The target is a ferrous iron transporter FeoA-like domain-containing protein from Methanomicrobiales.

Target sequence: MVPLSLMKTGDKVVVRAIQGTGHLAKTLGQLGIIIGIELTIIQKAKESVIVRIGESRYALGAGAASMVLVEPQI

Starting antibody Fv, with heavy chain (HC) and light chain (LC) each numbered sequentially: VH: QVQLVQSGAEVKKPGASVKVSCKASGYTFTSYEINWVRQAPGQGLEWMGEILIEIGSPYYDEKFQGRVTMTRDTSISTAYMELSRLRSDDTAVYYCARQNFDGTPSPAYWGQGTTVTVSS VL: DIQMTQSPSFLSASVGDRVTITCRASQSISDYLAWYQQKPEKAPKRLIYKASTLQSGVPSRFSGSGSGTEFTLTISSLQPEDFATYYCQQTYDDPYTFGQGTKLEIK

All structures and binding effects are model predictions, and experiments might show otherwise.

HC Y32→L sends computed binding sharply down. The original CDR-H1 tyrosine hydrogen-bonds to target E47 and lies against E47, A62 and G63. Leucine has neither the hydroxyl nor the flat ring, and the variant has no reliable modelled pose. The starting design remains the baseline.

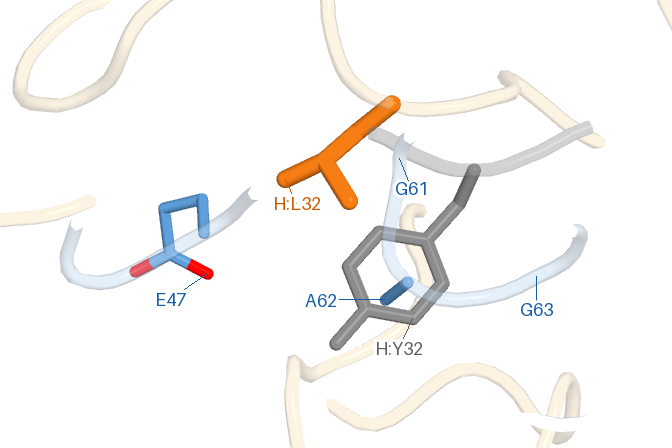
HC Y32→L, with the old side chain in gray, the new one in orange and target E47, G61, A62 and G63 in blue. The close-ups each come from a single predicted structure, whose polar contacts are dashed; some don't hold up in repeat predictions, and the text doesn't count them.

HC Y32→T / HC Y59→E / LC Y92→F ranks far worse. Beyond the HC Y32 contacts, it alters residues that meet target H23 (HC Y59) and T21 (LC Y92). The complex cannot be placed with confidence, and the loss cannot be assigned to one substitution.

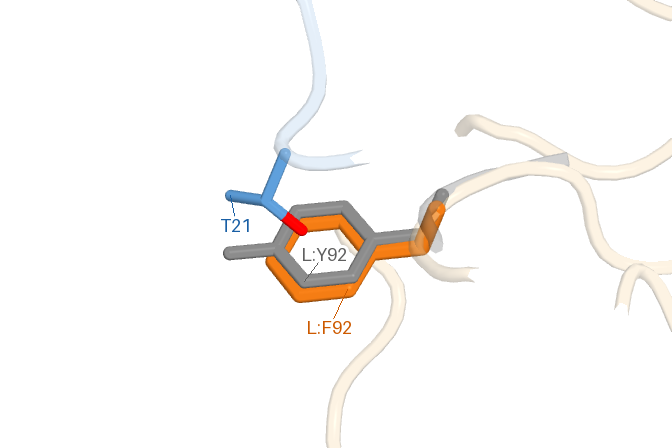
LC Y92→F beside target T21, with the variant laid onto the earlier design's pose.

HC S31→A / HC E50→N / LC Y32→M gives a large predicted gain and becomes the baseline. HC A31 gives up the serine's hydrogen bond to the target E47 backbone, but still fits against E47 and G61 and keeps its backbone bond to G63. HC position 50 loses a negative charge and only grazes target H23 in either form. LC M32 trades a hydrogen bond to target G20 for contact spanning Q19 and G20. Elsewhere, LC Y92 reaches target G20, and LC D94 forms a salt bridge with target K26. The share of each substitution is unresolved.

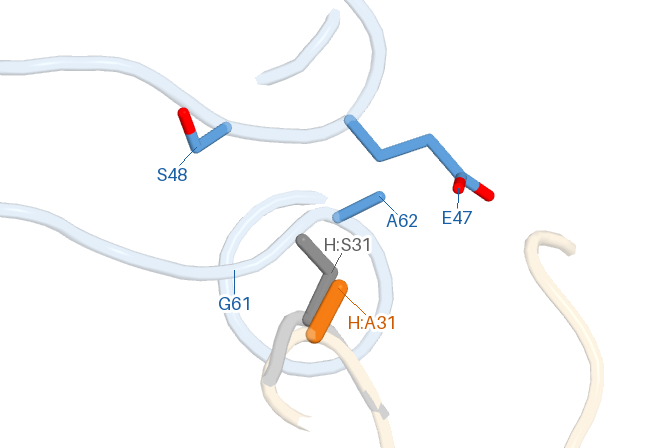
HC S31→A near target E47, S48, G61 and A62.

LC Y92→L is expected to enhance affinity and is carried forward. This CDR-L3 residue stops resting against target G20 and T21 but keeps its backbone bond to T21, suggesting that the ring is dispensable. LC K50 gains a hydrogen bond to target Q19, while the LC M32 packing and the LC D94 salt bridge are lost. This exchange does not clearly explain the gain.

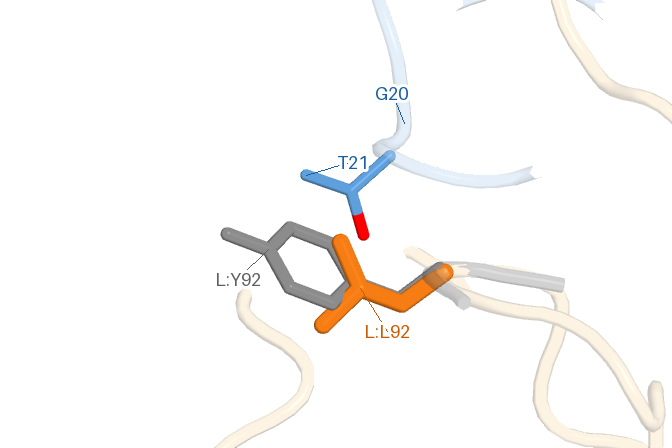
LC Y92→L beside target G20 and T21.

With HC D102→N, computed binding goes down. The CDR-H3 aspartate only brushes target S66, and the asparagine makes no consistent contact. Neighboring HC F101 loses its contact with target A62, so the aspartate may help position the loop.

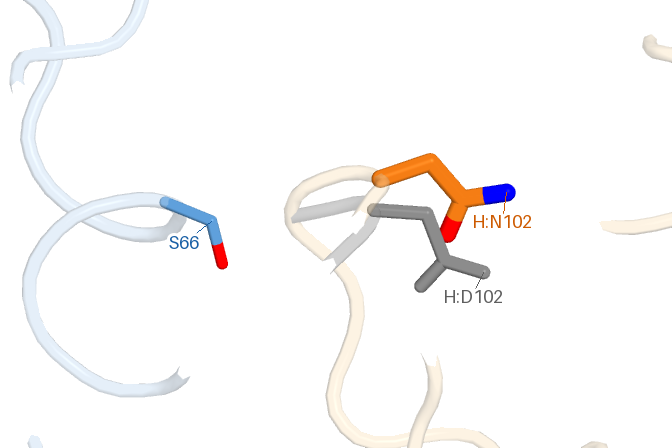
HC D102→N near target S66.

HC A31→I produces a large predicted loss. Alanine sits against target E47 and G61 while its backbone bonds to G63. No dependable pose emerges with isoleucine, whose branched side chain is probably too bulky for so close an approach.

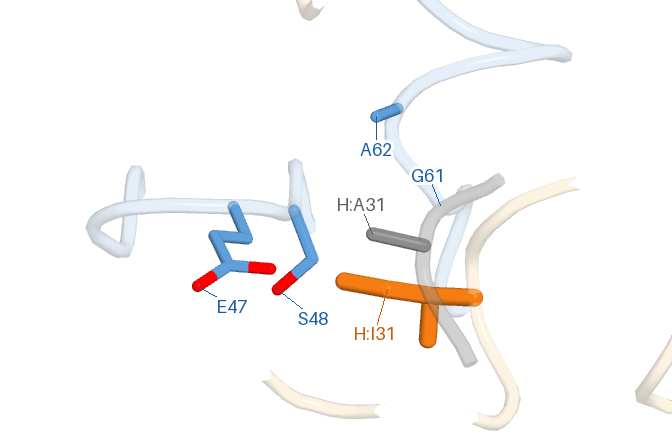
HC A31→I with target E47, S48, G61 and A62.

HC Y32→L, now on the updated baseline, again ranks far worse. Leucine merely grazes target G63, losing the tyrosine's hydrogen bond to E47 and its packing along E47, A62 and G63. HC A31 also loses contact with target G61, which suggests that the tyrosine helps seat the surrounding loop.

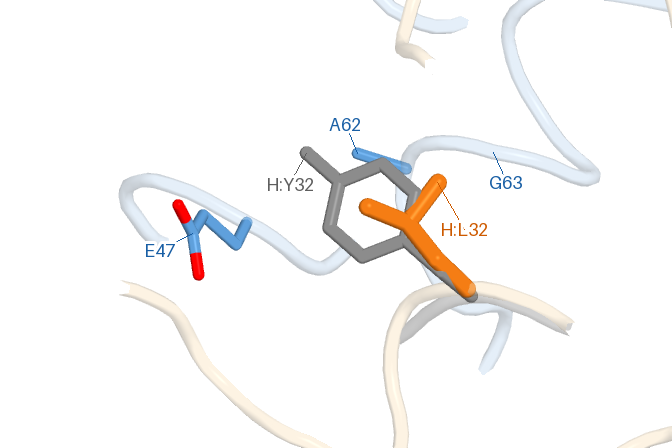
HC Y32→L beside target E47, A62 and G63.

HC Y32→F / LC L92→I / LC D94→I is expected to reduce affinity greatly. Phenylalanine lacks the hydroxyl that can bond to target E47, and the replaced LC D94 had touched target G22 and bonded to the H23 backbone. Both polar groups may matter, but without a trustworthy pose or separate variants their effects cannot be told apart from that of LC I92.

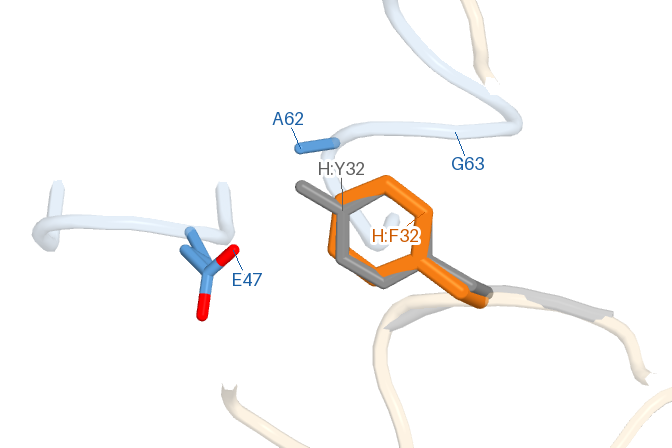
HC Y32→F near target E47, A62 and G63, with the variant laid onto the earlier design's pose.

For HC E33→W / HC G103→S / LC D94→H, computed binding drops steeply. Where HC E33 hardly reached target L24, tryptophan contacts G20, T21, G63 and M67 and bonds to the G63 backbone. However, the pose shifts. HC S103 loses the glycine's backbone bonds to target Q19 and S66, and LC H94 engages target G20 instead of G22 and H23. HC T28, A31 and Y32 each lose packing, so the new contacts appear to come at the expense of established ones.

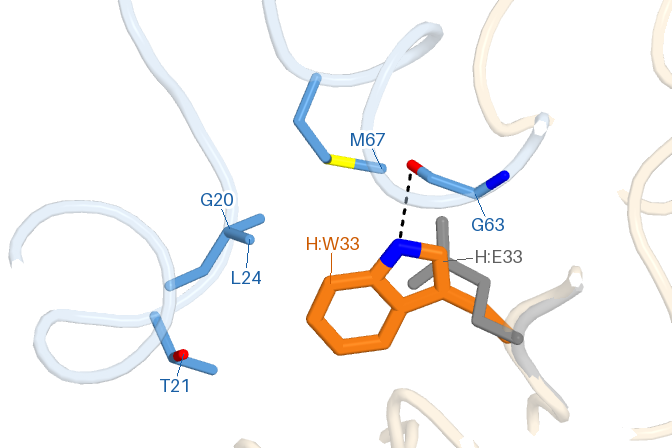
HC E33→W among target G20, T21, L24, G63 and M67, with the old binder laid onto the new pose.

HC Y27→N ranks worse. The tyrosine only skims target E47, whereas asparagine rests against it and forms a hydrogen bond. Meanwhile, LC K50 loses its bond to target Q19, a distant cost that may outweigh the local addition.

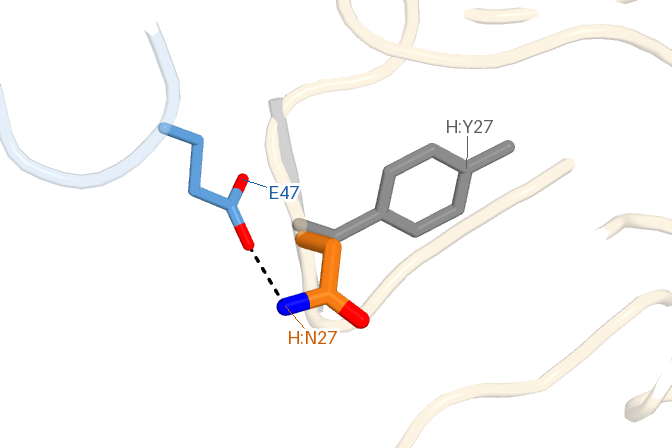
HC Y27→N beside target E47.

HC G103→F brings a large predicted loss. The glycine backbone bonds to target Q19 and S66. Phenylalanine lies against target P3 and S66 but retains only the bond to Q19. A side chain here probably hinders the backbone geometry that brings CDR-H3 to target S66.

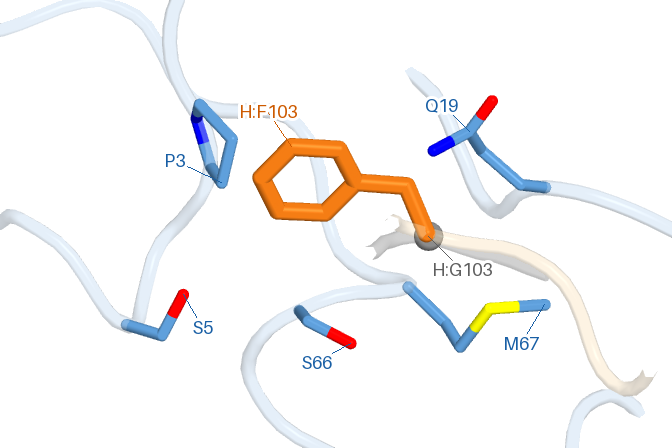
HC G103→F with target P3, S5, Q19, S66 and M67.

HC A31→D is expected to reduce affinity markedly. Contact with target G61 and the backbone bond to G63 survive, but the new carboxylate sits close to that of target E47, and HC T28 loses a hydrogen bond to E47. Charge repulsion is the likely cause, and a new contact between HC F101 and target S66 does not compensate.

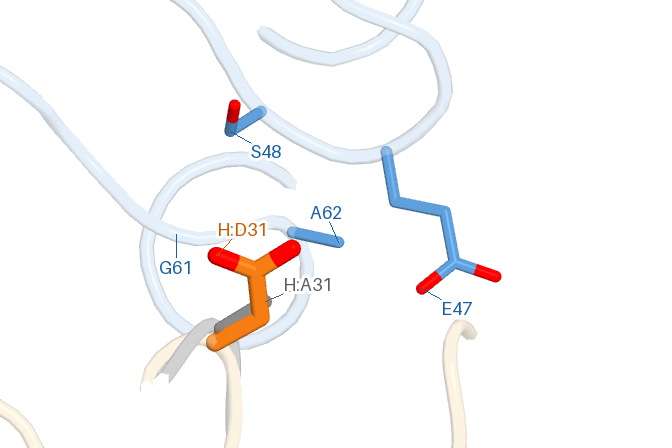
HC A31→D near target E47, S48, G61 and A62.

Computed binding goes down with HC Y59→T. Both residues touch target H23, but LC D93 loses its hydrogen bond to target T21. The larger CDR-H2 ring may help support the light-chain contacts on this stretch of the target.

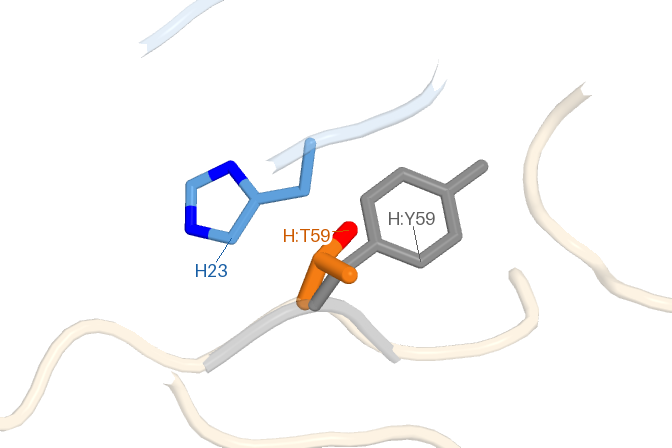
HC Y59→T beside target H23.

LC T53→N ranks better and joins the baseline. Neither residue at this CDR-L2 position makes sustained contact with the target. Elsewhere, HC A31 adds a backbone bond to target A62, and HC Q99 settles against target G63. The benefit seems indirect, and the contacts do not show how it is transmitted.

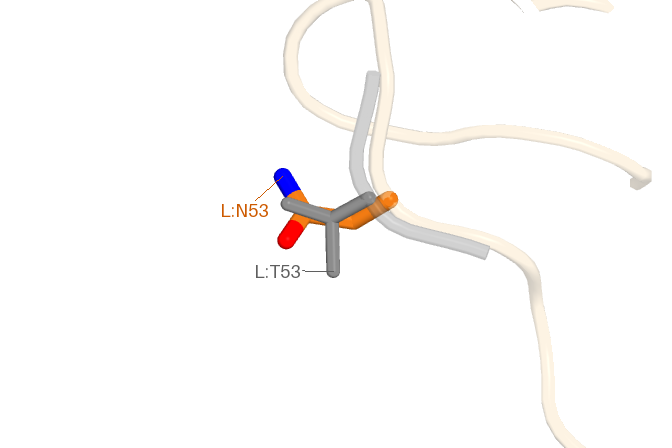
LC T53→N, with no target residue close enough to be drawn.

HC A31→V / LC M32→Y / LC L92→D leads to a large predicted loss, with no reliable pose. Valine may crowd the site where HC A31 bonds to the target A62 and G63 backbone, as inferred for isoleucine. The restored LC tyrosine near target G20 or the new charge near T21 could also contribute.

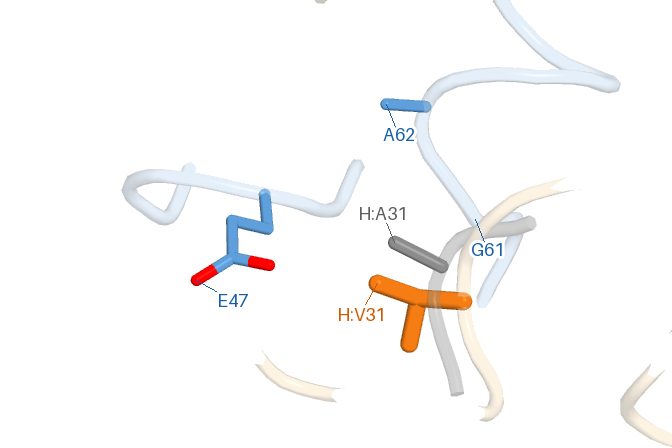
HC A31→V with target E47, G61 and A62.

LC I29→V leaves computed binding essentially unchanged and is not retained. Neither side chain engages the target consistently. The backbone bond between HC A31 and target A62 disappears, which suggests that this bond alone is not decisive.

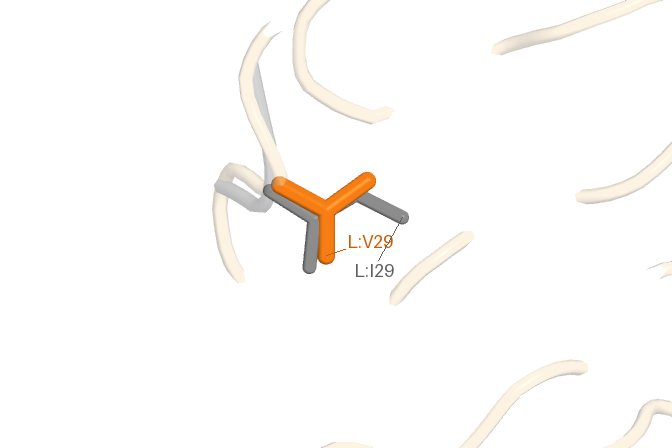
LC I29→V, with no target residue near enough to be shown.

HC Q99→H / HC G103→M / LC D94→Q ranks far worse, and its pose is uncertain. The replaced residues had contacted target G63, S66 and the G22–H23 segment, respectively. The result agrees with the other losses on replacing HC G103, although it does not isolate that substitution.

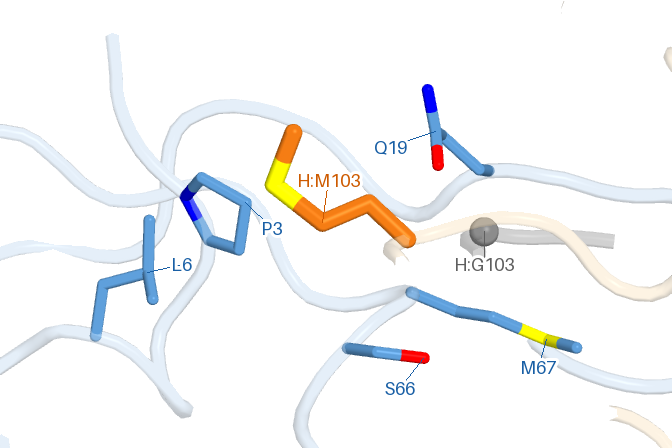
HC G103→M among target P3, L6, Q19, S66 and M67.

The best design overall carries HC S31→A / HC E50→N / LC Y32→M / LC T53→N / LC Y92→L. It ranks far better than the start, and its interface is predicted with confidence.

Final sequence: VH: QVQLVQSGAEVKKPGASVKVSCKASGYTFTAYEINWVRQAPGQGLEWMGNILIEIGSPYYDEKFQGRVTMTRDTSISTAYMELSRLRSDDTAVYYCARQNFDGTPSPAYWGQGTTVTVSS VL: DIQMTQSPSFLSASVGDRVTITCRASQSISDMLAWYQQKPEKAPKRLIYKASNLQSGVPSRFSGSGSGTEFTLTISSLQPEDFATYYCQQTLDDPYTFGQGTKLEIK

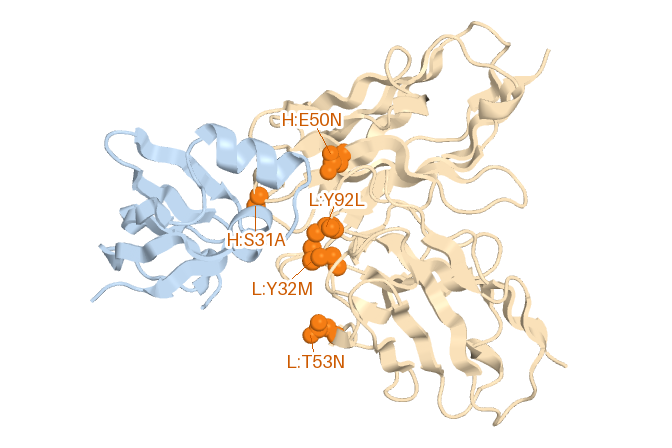
The whole final complex, with the target in pale blue, the binder in pale orange and side chains that differ from the start as orange spheres.

The predictions favor a binder that holds CDR-H1 close against target E47 and G61–G63. This calls for a small, uncharged residue such as alanine at HC 31, tyrosine at HC 32, and a hydrogen-bonding partner for E47 such as HC T28. In CDR-H3, they favor aspartate at HC 102 and glycine at HC 103, whose backbone reaches target S66, while HC Q99, F101 and P105 cover target G63, A62 and M67. The target helix bearing H23 is met by hydrophobic HC L52, polar S57 and Y59, where the ring is preferred to threonine. Along target Q19–H23, the favored design uses hydrogen bonds from LC K50, D93 and D94 and from the backbone of LC 92, where leucine outranks tyrosine. Asparagine at LC 53 appears to help indirectly.

The predictions argue against bulk or negative charge at HC 31, replacing HC Y32, adding a side chain at HC 103, and gaining new contacts at the cost of existing hydrogen bonds.